Substitutions in a minibinder against a bdelloid MAPEG family protein

A surface rich in glycine, alanine and leucine offers few side chains for hydrogen bonding, so a binder must match it largely by shape while accommodating the polar groups at its borders. That was the problem posed by this site on a MAPEG family protein from Bdelloidea. Every structure and binding verdict here came from computation, with no experimental measurement behind it.

The target sequence, possibly one domain of the protein: MAQSSTSSRSCDTARSLECELKHNGAYILAGLGVSGGLLLLANRNIPAMSIPILSSAADRIAYALRWTGLEGISMVTAVWCVIGVRTKYGIEPTANEDNHHLLMAQRMLTNTTESFLAFTAAKLALASVLEPNNLRLIPALSTLFIIGRYTFDAAINHPSRTFGYTINAVATFTAYGLFLYKLFKGGLHANILAFSFR

The starting binder: SDDDDEKETKAIAKYLLTMIKIAIGFIQDTIDDFQDLIDSGEEVTDDDKDYFFHDLRTHSFVLGTLIELLKIALN

Structure prediction before any mutation:
């Protein structure tokens, strides 16, 4: 029986969907493992993490913005990749062509831009309602975004991009989930209408 | 308290050890799949090699990251 050779063959065209599903499951679990581990550690008072105590919500947002600056480097890199591809293949800056390399670079840029915007909105919103003692969540979430974004971009042509995608999704959903929880726990009137900050 | 801290450390360590075992399993699966391809007698294409090394490298990165997180949890 040669069924093992047929069913175990690496992702060729005829079996790419089945192979993609097997690899996606493994990479999702790996992403959940890494992101869960980092978030669990960030939820602890670990002496090696020297986090400033910022009593002002404006200072906590400014702190989060510095991390946003580091995350944005991934987006600048994606823009330079598109520029590099256009230059290499002589494609005018605004031309729309069916060049495989350009399509992949544009896919990376679009995905990076969407992920960066969603995460930035979530993180800055969280920073505006986060207690000073929980500020360590900001660098933890930002580190997850950075790891997820660079591993996604480095693997754009391989199924392992799902690892980075999973990490980015966990970071974004955790930030939004915590933001909404704290927003409504503190009362809509106090947090939005009266501009009451903690 | 020291008791609550030790309980939390053990819980995090157990989680990380479980994820490490899973990562090792994925490394083993990657190696086994490539070994099956070699044993099949079929042609090993450049794409087959590229996927193998990329998968192996990715799961090894995951394992290394989990090991570093475990070191942090136990300090």

The 75-residue binder laid two helices, joined by a loop, along the target's mostly nonpolar stretch from Ala26 to Leu41. Its second helix also reached target His158, Ser160 and Phe163. Each variant was made from, and compared with, the best design so far.

The substitution p.Asp50Ser, early in the second helix, was predicted to be harmless. Serine kept the aspartate's hydrogen bond to target His158, suggesting that this contact needed no negative charge. Having brought no advantage, it was not kept.

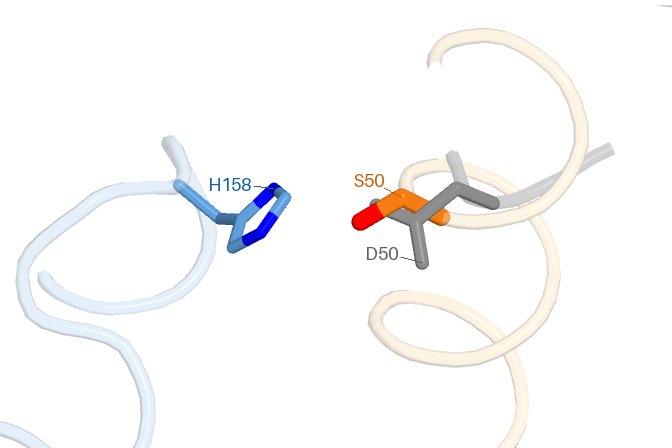
Binder p.Asp50Ser beside target His158, with the old side chain gray, the new one orange and target residues blue. Here and below, any dashes link polar atoms that lie close in one sampled model; a bond that most other predictions lack is treated as absent in the text.

With p.Asp55Trp, in the same helix, predicted binding was far weaker. The aspartate had hydrogen-bonded to target His23 and Tyr27, and the variant could not be placed reliably on the target. A bulky indole cannot accept hydrogen bonds as a carboxylate does, which may explain the result. Asp55 stayed.

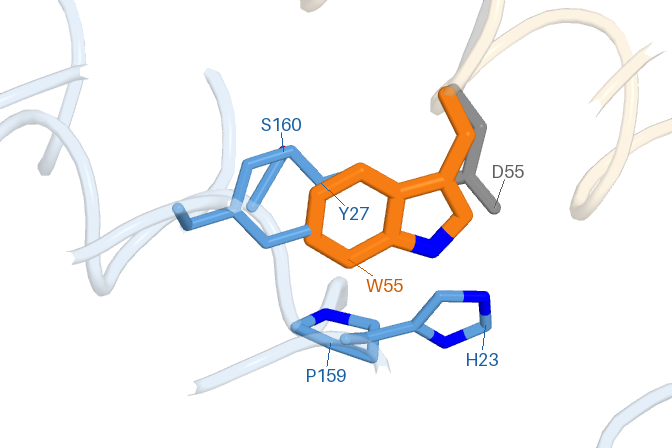
Binder p.Asp55Trp laid onto the earlier design's pose, with target His23, Tyr27, Pro159 and Ser160.

Pairing p.Thr9Gln in the first helix with p.Ala73Tyr in the second gave a large predicted loss. Glutamine gave up the threonine's hydrogen bond to target Arg44, while tyrosine pressed against target Leu41, which alanine had only grazed. Binder Ile12 also lost contact with target Leu40 and Leu41. Either substitution could have disturbed this end of the interface, and both were dropped.

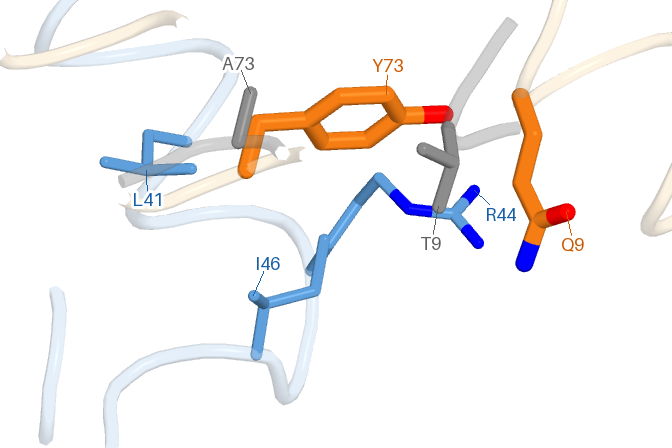
Binder p.Thr9Gln and p.Ala73Tyr with target Leu41, Arg44 and Ile46.

Late in the first helix, p.Asp36Ser left predicted binding about the same. Neither side chain made a lasting contact with the target, so there was probably little to gain or lose. The starting design remained the best so far.

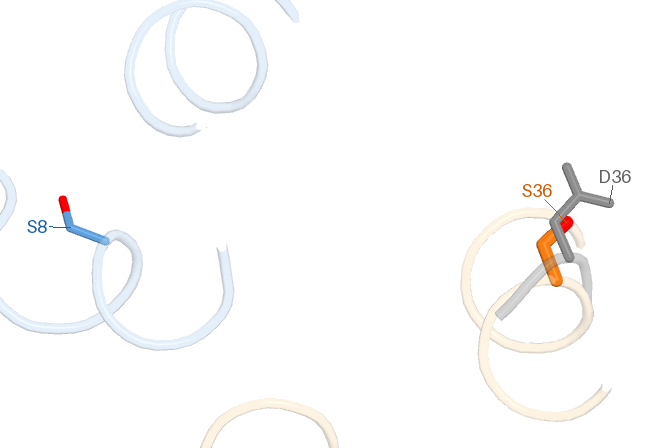
Binder p.Asp36Ser with target Ser8.

The second-helix variant p.Leu69Val was far inferior by the score and was discarded. Leucine had rested against target Gly37 and Leu41, whereas valine yielded no dependable binding arrangement. Glycine has no side chain to meet a partner halfway, so the shorter valine may have lacked the necessary reach. Valine also suits helices less well.

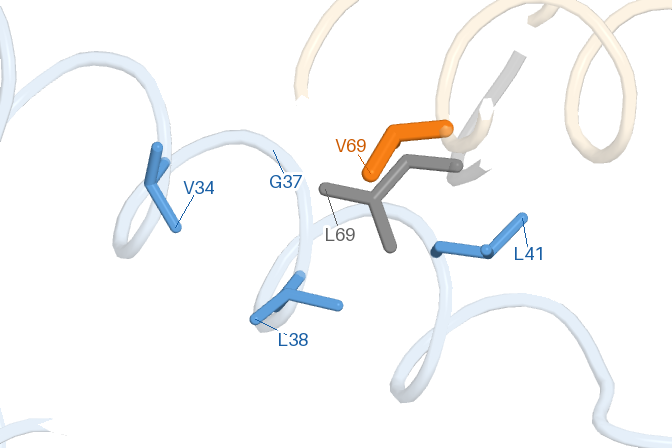
Binder p.Leu69Val with target Val34, Gly37, Leu38 and Leu41.

In the loop, p.Glu42Asp was predicted to be helpful and was carried forward. Shortening the acid by one methylene replaced a salt bridge to target Arg9 with simple packing. Farther away, binder Leu69 gained contact with target Leu38, and binder Ile72 with target Met49. The binder may have settled a little differently, but the local contacts did not explain the gain.

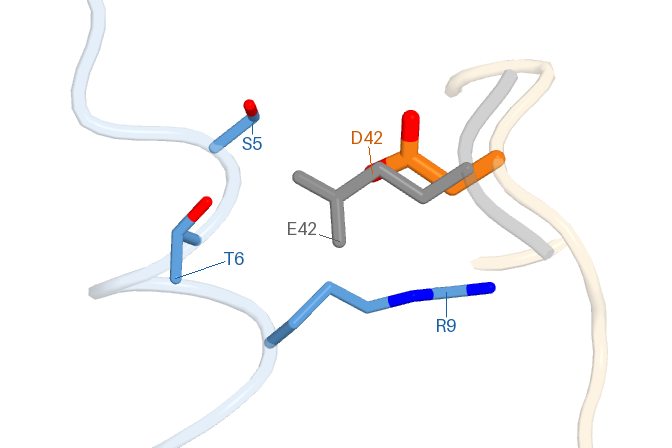
Binder p.Glu42Asp with target Ser5, Thr6 and Arg9.

Together, p.Leu66Tyr and p.Leu69Phe in the second helix made predicted binding stronger. Tyr66 kept the leucine's contact with target Val34, added Gly33, and hydrogen-bonded to the target backbone at Ala30 and Val34. Phe69 retained target Gly37, Leu38 and Leu41 and also reached Val34. Broad rings plausibly covered this glycine-rich surface better, although some first-helix contacts disappeared, including binder Met19 against target Gly33. Both substitutions were kept, and neither could be credited alone.

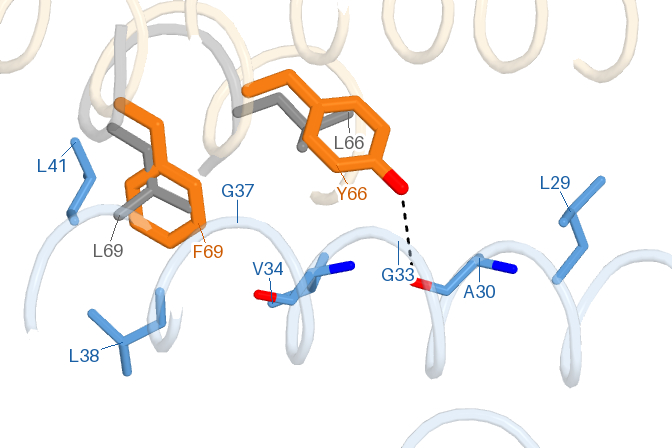
Binder p.Leu66Tyr and p.Leu69Phe with target Ala30, Gly33, Val34, Gly37, Leu38 and Leu41.

The combination of p.Thr9Val and the reversal p.Asp42Glu was about level by the score and was not adopted. Valine, shaped like threonine but without its hydroxyl, lost the hydrogen bond to target Arg44. Binder Asp42 had by now formed a hydrogen bond to target Ser7, while glutamate found no regular partner. Neither bond seemed essential in this background.

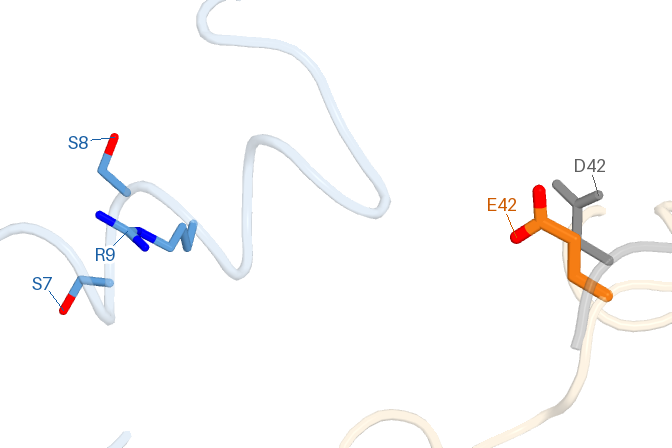
Binder p.Asp42Glu with target Ser7, Ser8 and Arg9.

A variant carrying p.Tyr15Lys and p.Val62Phe, one in each helix, was predicted to be very harmful. Tyr15 had covered target Gly33, Gly36, Gly37 and Leu40 and hydrogen-bonded to the Gly33 backbone, but lysine merely brushed Leu40. Phe62 added target Tyr27 to the valine's contacts with Ala30 and Phe163. The binder shifted, and its Glu8 lost a salt bridge to target Arg44. Placing a charge on a nonpolar surface, crowding at position 62, or both could have been responsible. Neither substitution was retained.

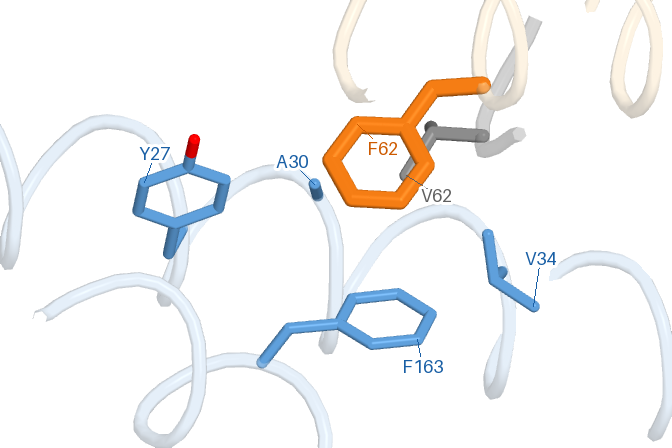
Binder p.Val62Phe with target Tyr27, Ala30, Val34 and Phe163.

Predicted binding became much weaker with p.Phe26Arg in the first helix. Phenylalanine had lain against target Ala26 and Leu29, and no trustworthy complex emerged with arginine. Those nonpolar partners probably offered nothing to compensate for burying a charge, and the binder kept Phe26.

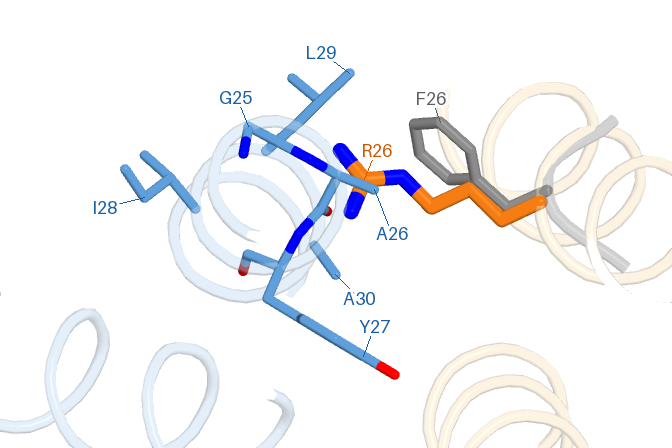
Binder p.Phe26Arg laid onto the earlier design's pose, with target Gly25 through Ala30.

In the second helix, p.His54Gly produced a predicted gain and joined the best design so far. Histidine had contacted target Ala155 and His158 and hydrogen-bonded to Ser160. Glycine itself scarcely met the target, but the backbone of binder Tyr51 and Asp55 now hydrogen-bonded to target His158, and binder Thr58 bonded to Ser160. Removing the side chain apparently let the helix approach more closely, outweighing glycine's usual cost to helix stability.

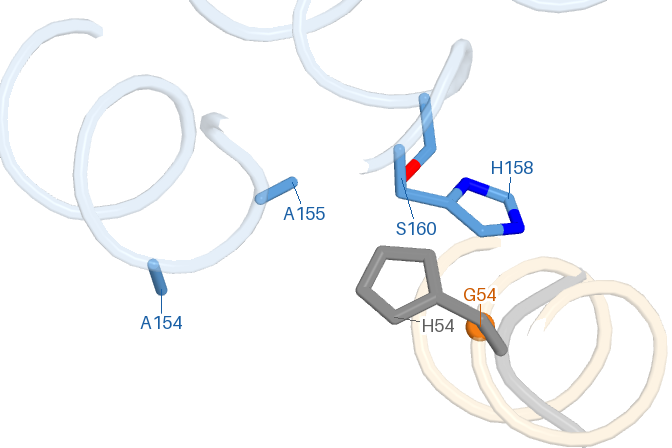
Binder p.His54Gly with target Ala154, Ala155, His158 and Ser160.

Introducing p.Leu37Lys with p.Thr58Met made little predicted difference, and neither was kept. Position 37, in the first helix, had no stable target contact with either residue. In the second helix, methionine preserved the threonine's packing against target Tyr27, Ser160 and Phe163 but lost the hydrogen bond to Ser160. That bond alone was therefore unlikely to explain the preceding gain.

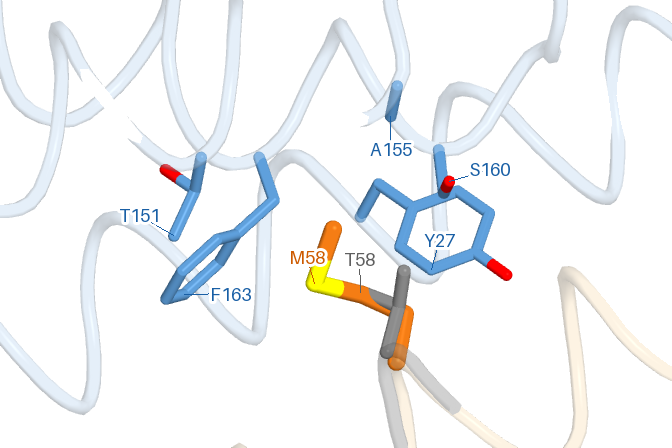
Binder p.Thr58Met with target Tyr27, Thr151, Ala155, Ser160 and Phe163.

When p.Asp55Trp was tried again, now beside Gly54, the result was a large predicted loss. This time the complex could be modelled, with tryptophan lying against target His23, Ala26 and Tyr27. The hydrogen bonds to His23 and Tyr27 were gone, as was the backbone bond to target His158. Extra packing apparently could not replace these polar interactions, so aspartate remained.

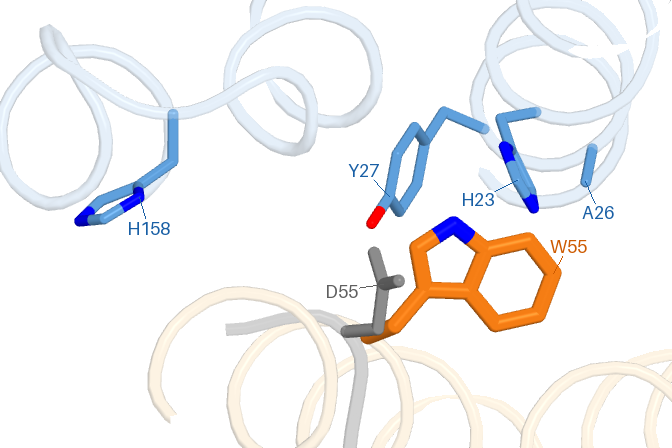
Binder p.Asp55Trp with target His23, Ala26, Tyr27 and His158.

The loop substitution p.Thr45Tyr was predicted to be harmless. Neither residue engaged the target consistently, so the added ring presumably had nothing to cover. It was left behind.

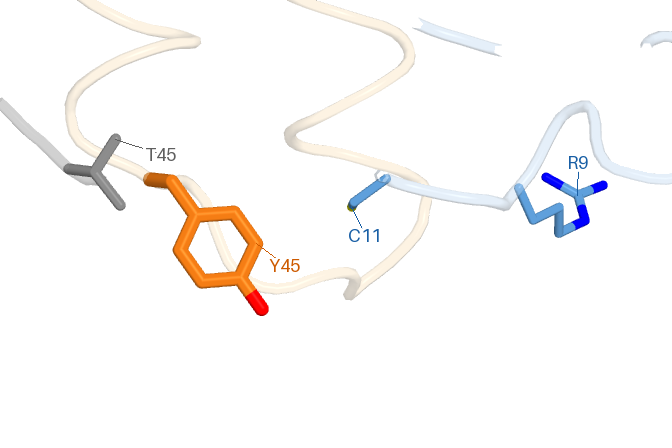
Binder p.Thr45Tyr with target Arg9 and Cys11.

With p.Asp42Tyr in the loop and p.Asp47Arg early in the second helix, predicted binding was essentially unchanged. Position 42 now lacked a persistent target contact as either aspartate or tyrosine. Binder Asp47 had none either, and arginine only skimmed target Asp12, forming no salt bridge despite the opposite charges. The pair was not carried forward.

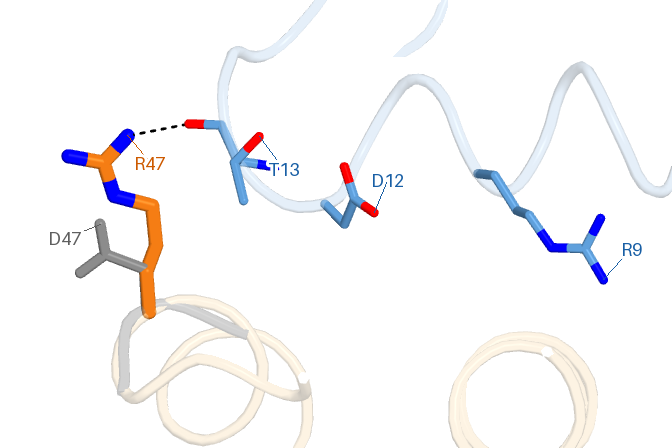
Binder p.Asp47Arg with target Arg9, Asp12 and Thr13.

In the first helix, p.Tyr15Phe roughly tied with the best design so far by the score. Removing the hydroxyl eliminated the hydrogen bond to the backbone of target Gly33, while the ring stayed against Leu40. Binder Tyr66 lost its bond to the target Val34 backbone, and binder Met19 and Ile22 gained contact with target Leu29. The hydroxyl seemed dispensable, though tyrosine was retained.

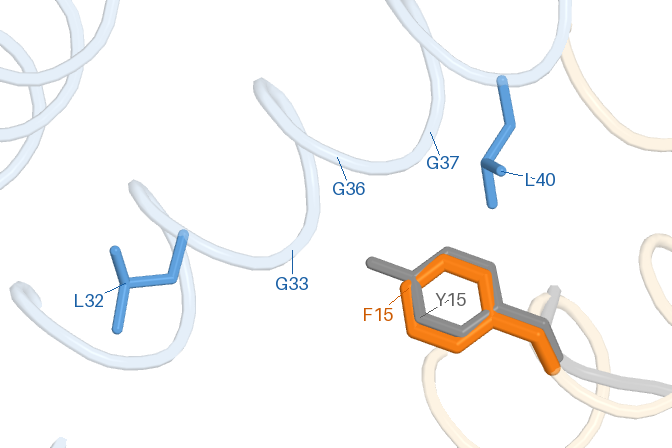
Binder p.Tyr15Phe with target Leu32, Gly33, Gly36, Gly37 and Leu40.

Exchanging an acid for its amide through p.Asp47Asn brought no clear predicted gain or loss. Neither side chain held a target contact from the start of the second helix, consistent with charge mattering little there. Aspartate stayed.

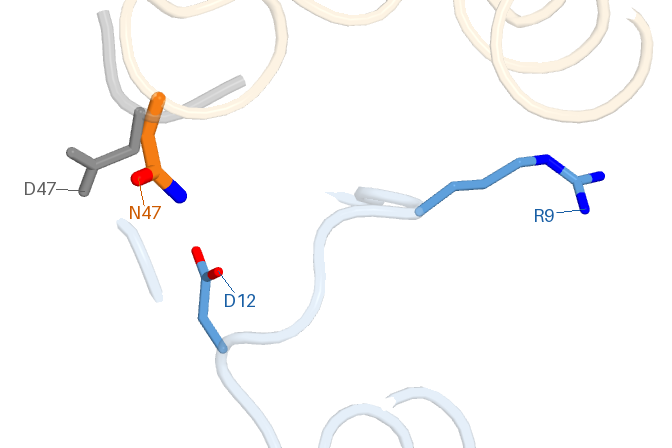
Binder p.Asp47Asn with target Arg9 and Asp12.

The best design overall carried p.Glu42Asp, p.His54Gly, p.Leu66Tyr and p.Leu69Phe. It was far superior to the start by the score, and its interface was predicted with confidence.

Its sequence: SDDDDEKETKAIAKYLLTMIKIAIGFIQDTIDDFQDLIDSGDEVTDDDKDYFFGDLRTHSFVLGTYIEFLKIALN

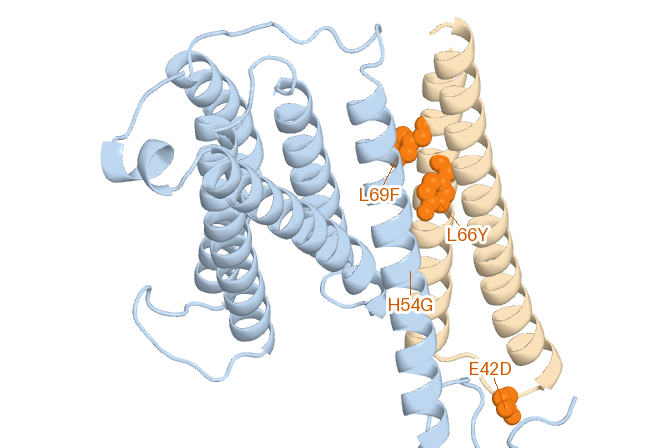
The whole final complex, with the target pale blue, the binder pale orange and side chains that differ from the start as orange spheres.

The predictions favored a binder that covered the target's nonpolar helix with broad side chains. Binder Tyr66 and Phe69, as a pair, suited the stretch from target Gly33 to Leu41, and binder Phe26 suited target Ala26 and Leu29. At binder position 15, either tyrosine or phenylalanine served against target Leu40. Binder Phe61 and Val62 extended the packing to target Phe163, although neither was tested alone.

At the polar border, the predictions favored aspartate at binder position 55 for hydrogen bonds to target His23 and Tyr27, and glycine over histidine at 54, next to target His158. Position 58 tolerated threonine or methionine. Positions 36, 45, 47 and 50 accepted the substitutions tried, and the early advantage of Asp42 was not evident in later paired variants. The choices to avoid were arginine at 26, tryptophan at 55 and the short valine at 69, along with the combinations of Gln9 with Tyr73 and of Lys15 with Phe62.